# Mutating a nanobody against nucleoside 2-deoxyribosyltransferase

The target was nucleoside 2-deoxyribosyltransferase from Alphaproteobacteria.

Target sequence: MKVYCVHSRAFDFRNAYYKPLAQLAKATGHTFIFPHEQEDAVQNSQDIIRSCDLVVAEVSFPSIGMGIEIGWAHAYGKPIVAIFRQNANLSSSLHIITNDIHSYADPEEIASIVAPFLE

Starting nanobody, numbered sequentially along the chain: EVQLVESGGGLVEAGGSLRLSCVASGLTSDDYAMAWFRQVPGQEREFVSHILLKYDLTYYADSVKGRFTISRDNAKNAMYLQMNELKPDDTAVYYCAARSLRIPRGGQRELKYFWGQGTQVTVSS

Predicted starting complex, target first:
Amino acid sequence: MKVYCVHSRAFDFRNAYYKPLAQLAKATGHTFIFPHEQEDAVQNSQDIIRSCDLVVAEVSFPSIGMGIEIGWAHAYGKPIVAIFRQNANLSSSLHIITNDIHSYADPEEIASIVAPFLE
Amino acid sequence: EVQLVESGGGLVEAGGSLRLSCVASGLTSDDYAMAWFRQVPGQEREFVSHILLKYDLTYYADSVKGRFTISRDNAKNAMYLQMNELKPDDTAVYYCAARSLRIPRGGQRELKYFWGQGTQVTVSS
Repeated sequence: MKVYCVHSRAFDFRNAYYKPLAQLAKATGHTFIFPHEQEDAVQNSQDIIRSCDLVVAEVSFPSIGMGIEIGWAHAYGKPIVAIFRQNANLSSSLHIITNDIHSYADPEEIASIVAPFLE
Repeated sequence: EVQLVESGGGLVEAGGSLRLSCVASGLTSDDYAMAWFRQVPGQEREFVSHILLKYDLTYYADSVKGRFTISRDNAKNAMYLQMNELKPDDTAVYYCAARSLRIPRGGQRELKYFWGQGTQVTVSS
């Protein structure tokens, strides 16, 4: 599978979001797209999202860019798994786009939340 | 129904080692994550380590990396936590936990842990 990882830049996403997912990617052989892994952000994320099989979205810290990417994923009919920190305030509009909305207490739990969606 | 039985807790001096065991029953497949959590009274339960059984993939909290090792025995549906270089700060009740990796159908889906009863680990200085 090809998985696109949506998130805001308002937190330590490299260690708290990319790292546990990168370990899952290595173990399963699936391709995960980490749009801010390099210093330069991934270009043309709309086309990349259109070609993905799954979108994972870390939604604890809302941003306009994240909302646009989630909107594209929803419009393209992509499965969306939203994950959030237990104490985060979620947008009420998330339930319009997905029923797969799951909280976590520790970033290392993210892998066990995402793994069921990889087949 | 998934049931979890921990063993191997006890009293140990700082710098020592313990091996915790968790025997699981009711696991009908490897579609589970098995985990260790710990709790000091008056504090929230803290993640220690987990293993995704299907992928044999392990994760560790930063506070235990390099000192603790999670492993499993597929034939016995058992999970182990080898705890080395123990510190007084590792003193807690340790819980075995399991989470299904299968997606429940219906409205809002909830991924819940099954919990064991806990085993006390005490590290003296």

Every structure and binding effect described here was predicted by computation rather than measured.

1. Mutating Q to I at position 108, in the binder's CDR3 loop, improved predicted binding. The glutamine had only grazed target H95 and N99, whereas isoleucine nestled against F84, H95 and I101, a largely hydrophobic patch that probably suited a nonpolar side chain better. Elsewhere, binder R105 gained a salt bridge to target D100, while binder I103 lost its packing against target P116 and F117. I108 was carried forward.

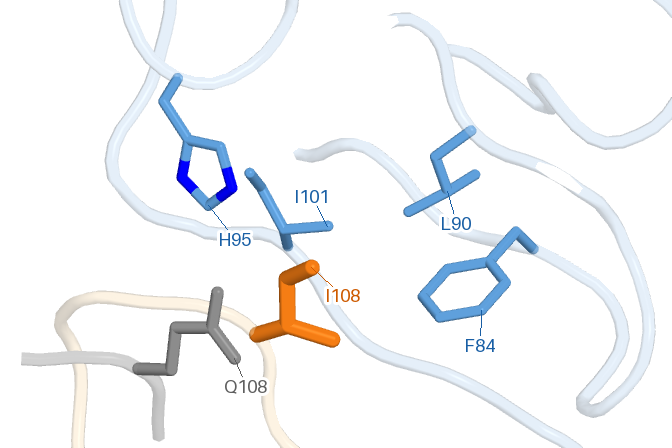
Q to I at position 108 near target F84, L90, H95 and I101, with the old binder laid onto the new pose (old side chain gray, new one orange, target residues blue). The close-ups each come from a single predicted structure, whose polar contacts are dashed; a bond that most other predictions lack is treated as absent in the text.

2. Combining H to R at position 50 in CDR2 with E to R at position 110 in CDR3 weakened the modelled interaction. R50 kept the histidine's hydrogen bond to the backbone of target E108, added a salt bridge to D106 and rested against E109, a plausible fit for a positive side chain among acids. Binder position 110 only brushed target S103, before and after. These contacts did not explain the decline, and the pair was dropped.

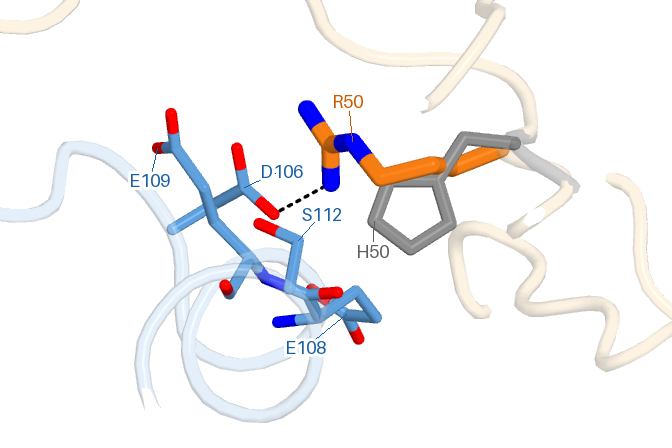
H to R at position 50, with target D106, E108, E109 and S112.

3. Two CDR2 mutations, L to F at position 57 and Y to D at position 59, were predicted to be severely damaging. L57 had lain against target Q23, L24 and A27. Y59 had hydrogen-bonded to the backbone of target P20 and contacted P20, Q23, E108 and A111. The variant could not be placed reliably on the target and was discarded. Phenylalanine may have crowded the helix, or aspartate may have been repelled by target E108.

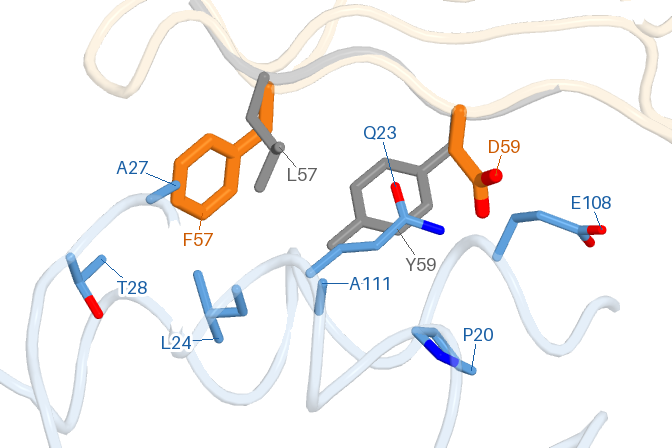
L to F at position 57 and Y to D at position 59, laid onto the earlier design's pose near target P20, Q23, L24, A27 and E108.

4. The CDR3 pair L to I at position 101 and Y to H at position 113 greatly reduced predicted binding. Position 101 traded contact with target S112 for P116. Y113 had hydrogen-bonded to target E109, but the shorter histidine found no steady partner. Binder R99 gained a salt bridge to target E109, while binder R105 lost its own to D100. The lost contacts may have outweighed the new ones, and neither mutation was kept.

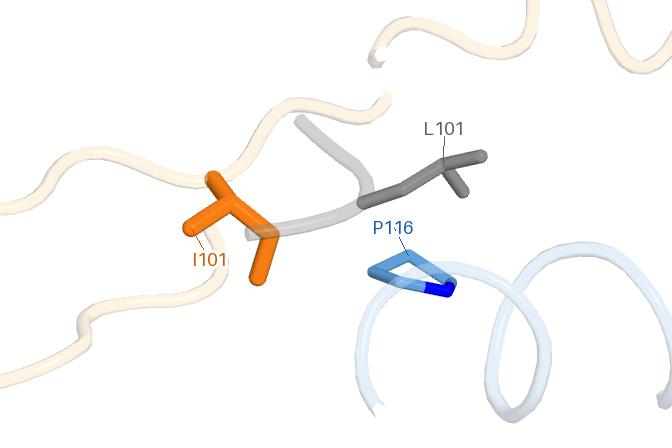
L to I at position 101 beside target P116, with the old binder laid onto the new pose.

5. A variant with G to W at position 106 and I to L at position 108, both in CDR3, was strongly disfavored by the calculation. G106 had shared a backbone hydrogen bond with target N99, and I108 had sat against target F84, H95 and I101. No dependable pose emerged, and the variant was set aside. The loop may have needed glycine's flexibility or isoleucine's particular shape.

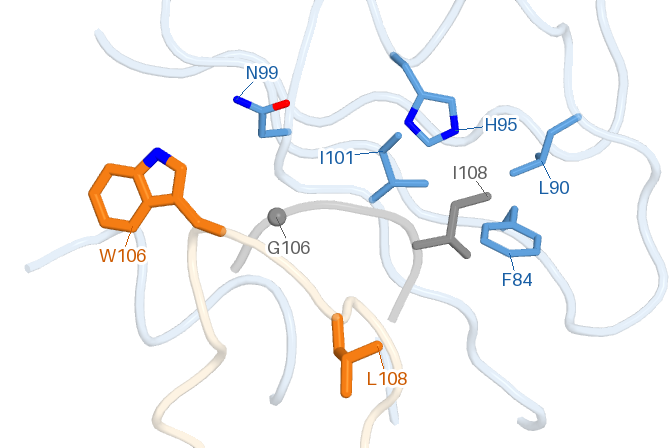
G to W at position 106 and I to L at position 108, laid onto the earlier design's pose near target F84, H95, N99 and I101.

6. With Y to I at position 55 in CDR2 and L to F at position 101 in CDR3, the modelled interaction became much weaker. Y55 had contacted target T28 and A115 and hydrogen-bonded to E119, while L101 had rested on target S112. An isoleucine side chain cannot make that hydrogen bond, and phenylalanine may have been too bulky, but the pose was too uncertain to check either idea. Both mutations were dropped.

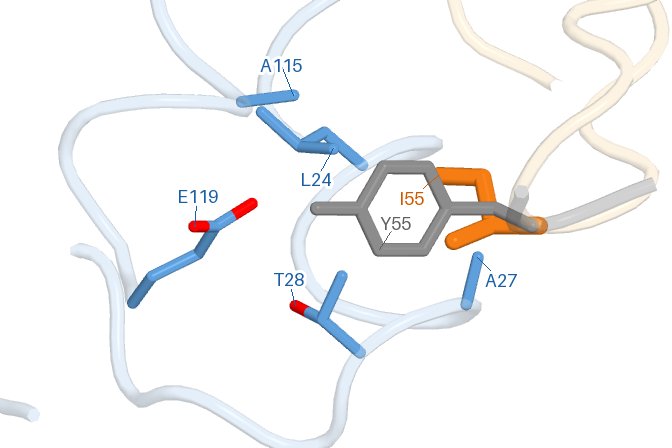
Y to I at position 55, with target L24, A27, T28, A115 and E119.

7. Changing Y to S at position 59 in CDR2 and R to K at position 105 in CDR3 left predicted binding essentially unchanged. Serine gave up the tyrosine's broad contacts but hydrogen-bonded to target E108. Lysine kept neither the arginine's salt bridge to target D100 nor its contact with F117. The pose shifted, bringing binder F37, F47 and H50 against target E109, which perhaps compensated. The first variant remained the best design so far.

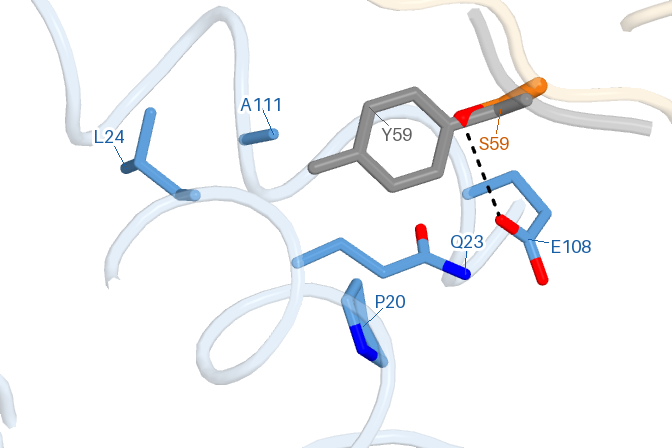
Y to S at position 59, with target P20, Q23, L24, E108 and A111.

8. Together, L to F at position 57 and I to Y at position 108 sharply reduced predicted binding. L57 had fitted against target Q23, L24 and A27, and I108 against F84, H95 and I101. An aromatic ring may have been too large at either site, although the calculation gave no trustworthy arrangement to inspect. Neither mutation was retained.

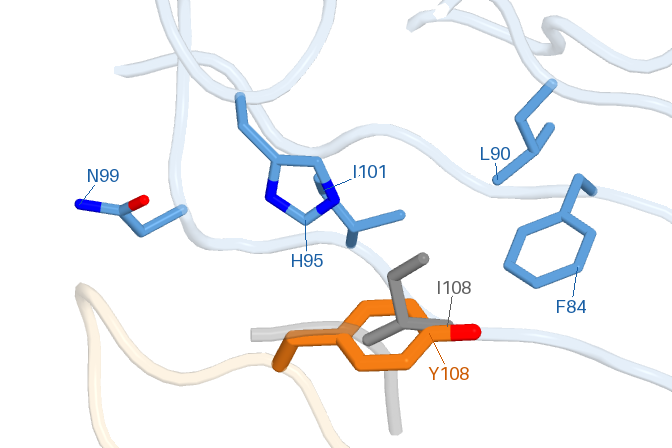
I to Y at position 108, with target F84, L90, H95, N99 and I101.

9. On its own, E to R at position 110 was predicted to be very damaging and was discarded. Glutamate had skimmed target S103, and arginine skimmed Q86 and S103, so direct contacts did not account for the loss. Variant 2 had carried the same mutation with a smaller penalty, suggesting that its R50 offset some of the harm.

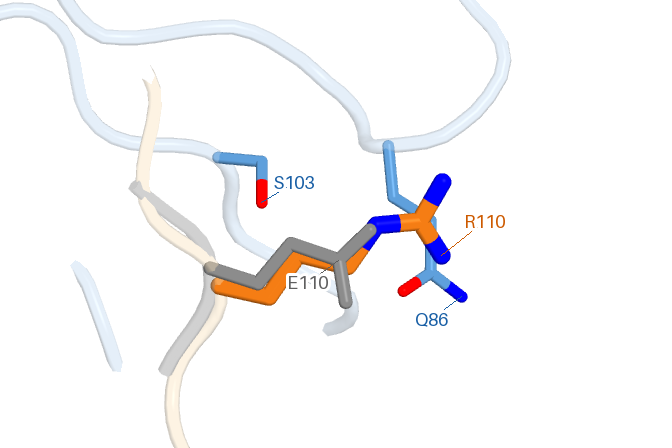
E to R at position 110, with target Q86 and S103.

10. The single mutation L to T at position 57 made the modelled interaction far weaker. It left no reliable pose, perhaps because the shorter, more polar threonine could not cover target Q23, L24 and A27. Both variants with phenylalanine here had also fared badly, though each carried a second mutation. Leucine seemed to offer a suitable size and hydrophobicity, and it stayed.

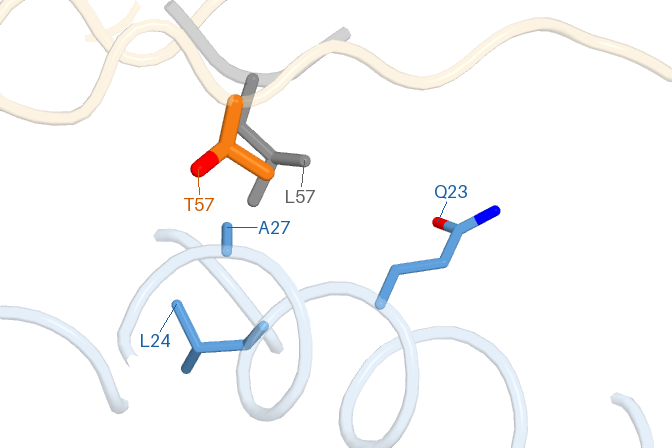
L to T at position 57, with target Q23, L24 and A27.

11. Two CDR3 mutations, R to Y at position 99 and E to Y at position 110, were favored by the calculation. Y99 preserved the hydrogen bond to target S112 and also lay against that residue, while Y110 still only grazed target S103. Binder R109 gained a salt bridge to target D100, although binder H50 and Y59 lost their hydrogen bonds to the target backbone. The added packing may have helped, but neither mutation was tested alone. Both joined I108 in the best design so far.

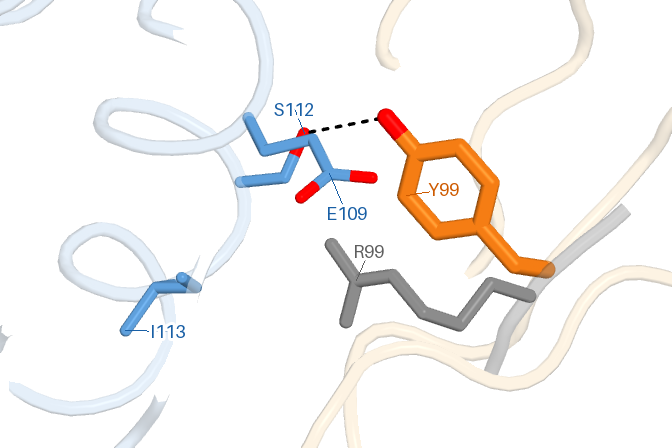
R to Y at position 99, with target E109, S112 and I113.

12. Pairing H to R at position 50 in CDR2 with I to V at position 103 in CDR3 strengthened the modelled interaction. R50 stayed against target E108 and added a salt bridge to D106, whereas position 103 remained in marginal contact with target H102. Binder L52 and Y59 also regained contacts with target A111 and P20, respectively. The charge pairing was the likelier cause, consistent with variants 2 and 9, though valine may have contributed. Both mutations were carried forward.

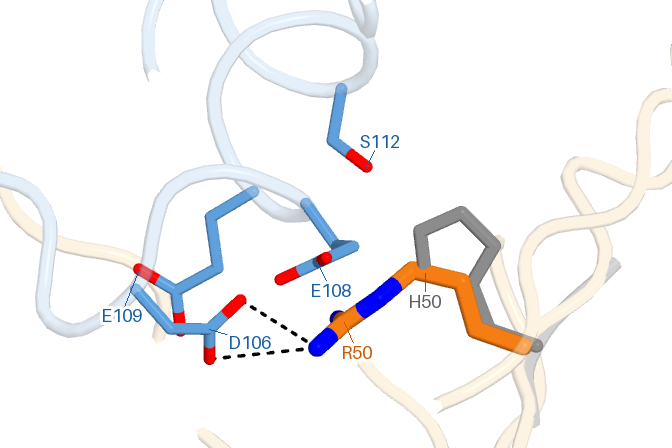
H to R at position 50, with target D106, E108, E109 and S112.

13. Mutating R to N at position 50 and R to W at position 109 in CDR3 reduced predicted binding substantially. N50 hydrogen-bonded to the backbone of target E108 but lacked the salt bridge to D106. W109 kept the backbone hydrogen bonds to target I101 and S103 and the packing against H102, but lost the salt bridge to D100. The bridge from binder R102 to target E119 also disappeared. Losing these charge pairs probably hurt, and both arginines stayed.

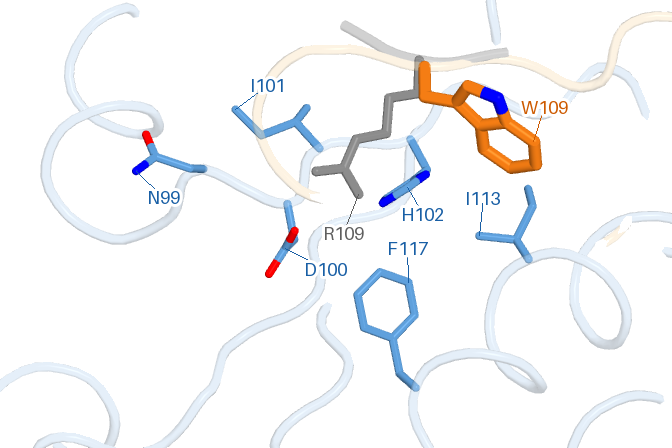
R to W at position 109, with target N99, D100, I101, H102, I113 and F117.

14. The combination of L to G at position 52 in CDR2 and R to A at position 102 in CDR3 was heavily disfavored by the calculation. L52 had leaned on target A111, and R102 had formed a salt bridge with target E119. Cutting back both side chains presumably removed those interactions, but the variant had no credible pose to confirm this. It was dropped.

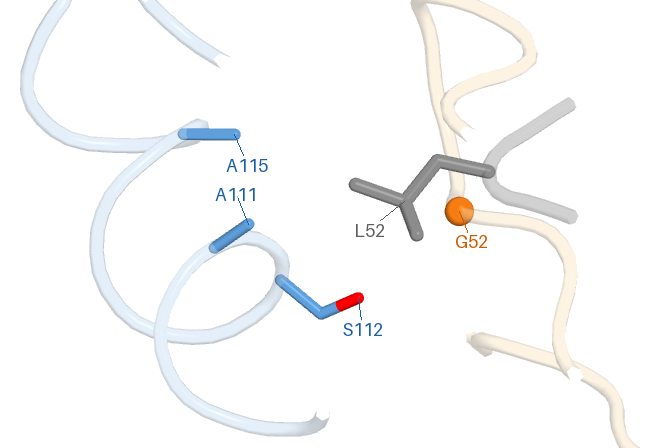
L to G at position 52, with target A111, S112 and A115.

15. With I to R at position 108 and R to H at position 109, the modelled interaction got weaker. R108 contacted target L90 and I101 in place of F84. H109 retained the backbone pairing with target I101 and S103 and the packing against H102, but lost the salt bridge to D100. Binder R102 also lost its bridge to target E119. An arginine one position earlier apparently could not stand in for R109, and neither mutation was kept.

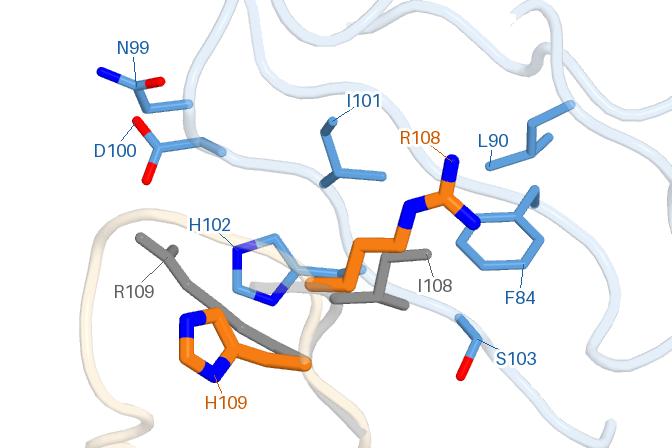
I to R at position 108 and R to H at position 109, with target F84, L90, D100, I101, H102 and S103.

Variant 12 was the best design overall, with a confidently modelled interface and far better predicted binding than the start. It carried H to R at position 50, R to Y at position 99, I to V at position 103, Q to I at position 108 and E to Y at position 110.

Final sequence: EVQLVESGGGLVEAGGSLRLSCVASGLTSDDYAMAWFRQVPGQEREFVSRILLKYDLTYYADSVKGRFTISRDNAKNAMYLQMNELKPDDTAVYYCAAYSLRVPRGGIRYLKYFWGQGTQVTVSS

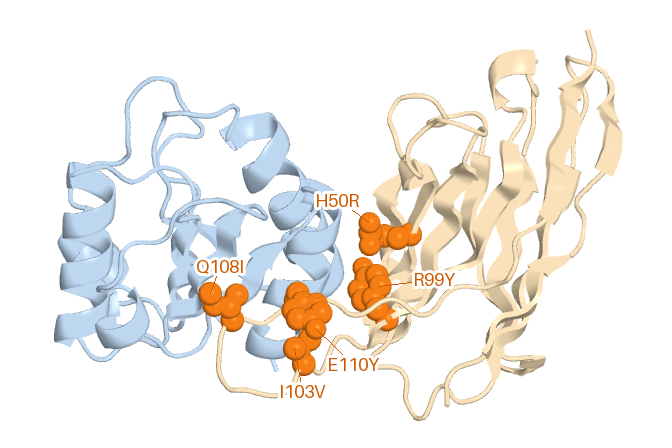
The whole final complex, with the target pale blue, the binder pale orange and the side chains that differ from the start as orange spheres.

Against this target, the predictions favored medium-sized aliphatic side chains at two sites: binder L57 against the helix carrying target Q23, L24 and A27, and binder I108 beside target F84. Single mutations supported both choices. They also favored arginines placed to meet specific acids, with binder R50, R102 and R109 reaching target D106, E119 and D100, respectively, although that evidence came from paired mutations. The backbone of R109 paired with the target strand at I101 and S103, and binder Y55, Y99 and Y113 added packing and hydrogen bonds. Position 59 accepted tyrosine or, in a shifted pose with a second mutation, serine.

The clearest things to avoid, according to the predictions, were threonine at binder position 57 and arginine at 110, where added positive charge met no acidic partner on the target. Paired mutations also argued against bulkier aromatics at binder positions 57, 101, 106 and 108, against trimming L52 and R102, and against giving up the salt bridges made by R50 and R109.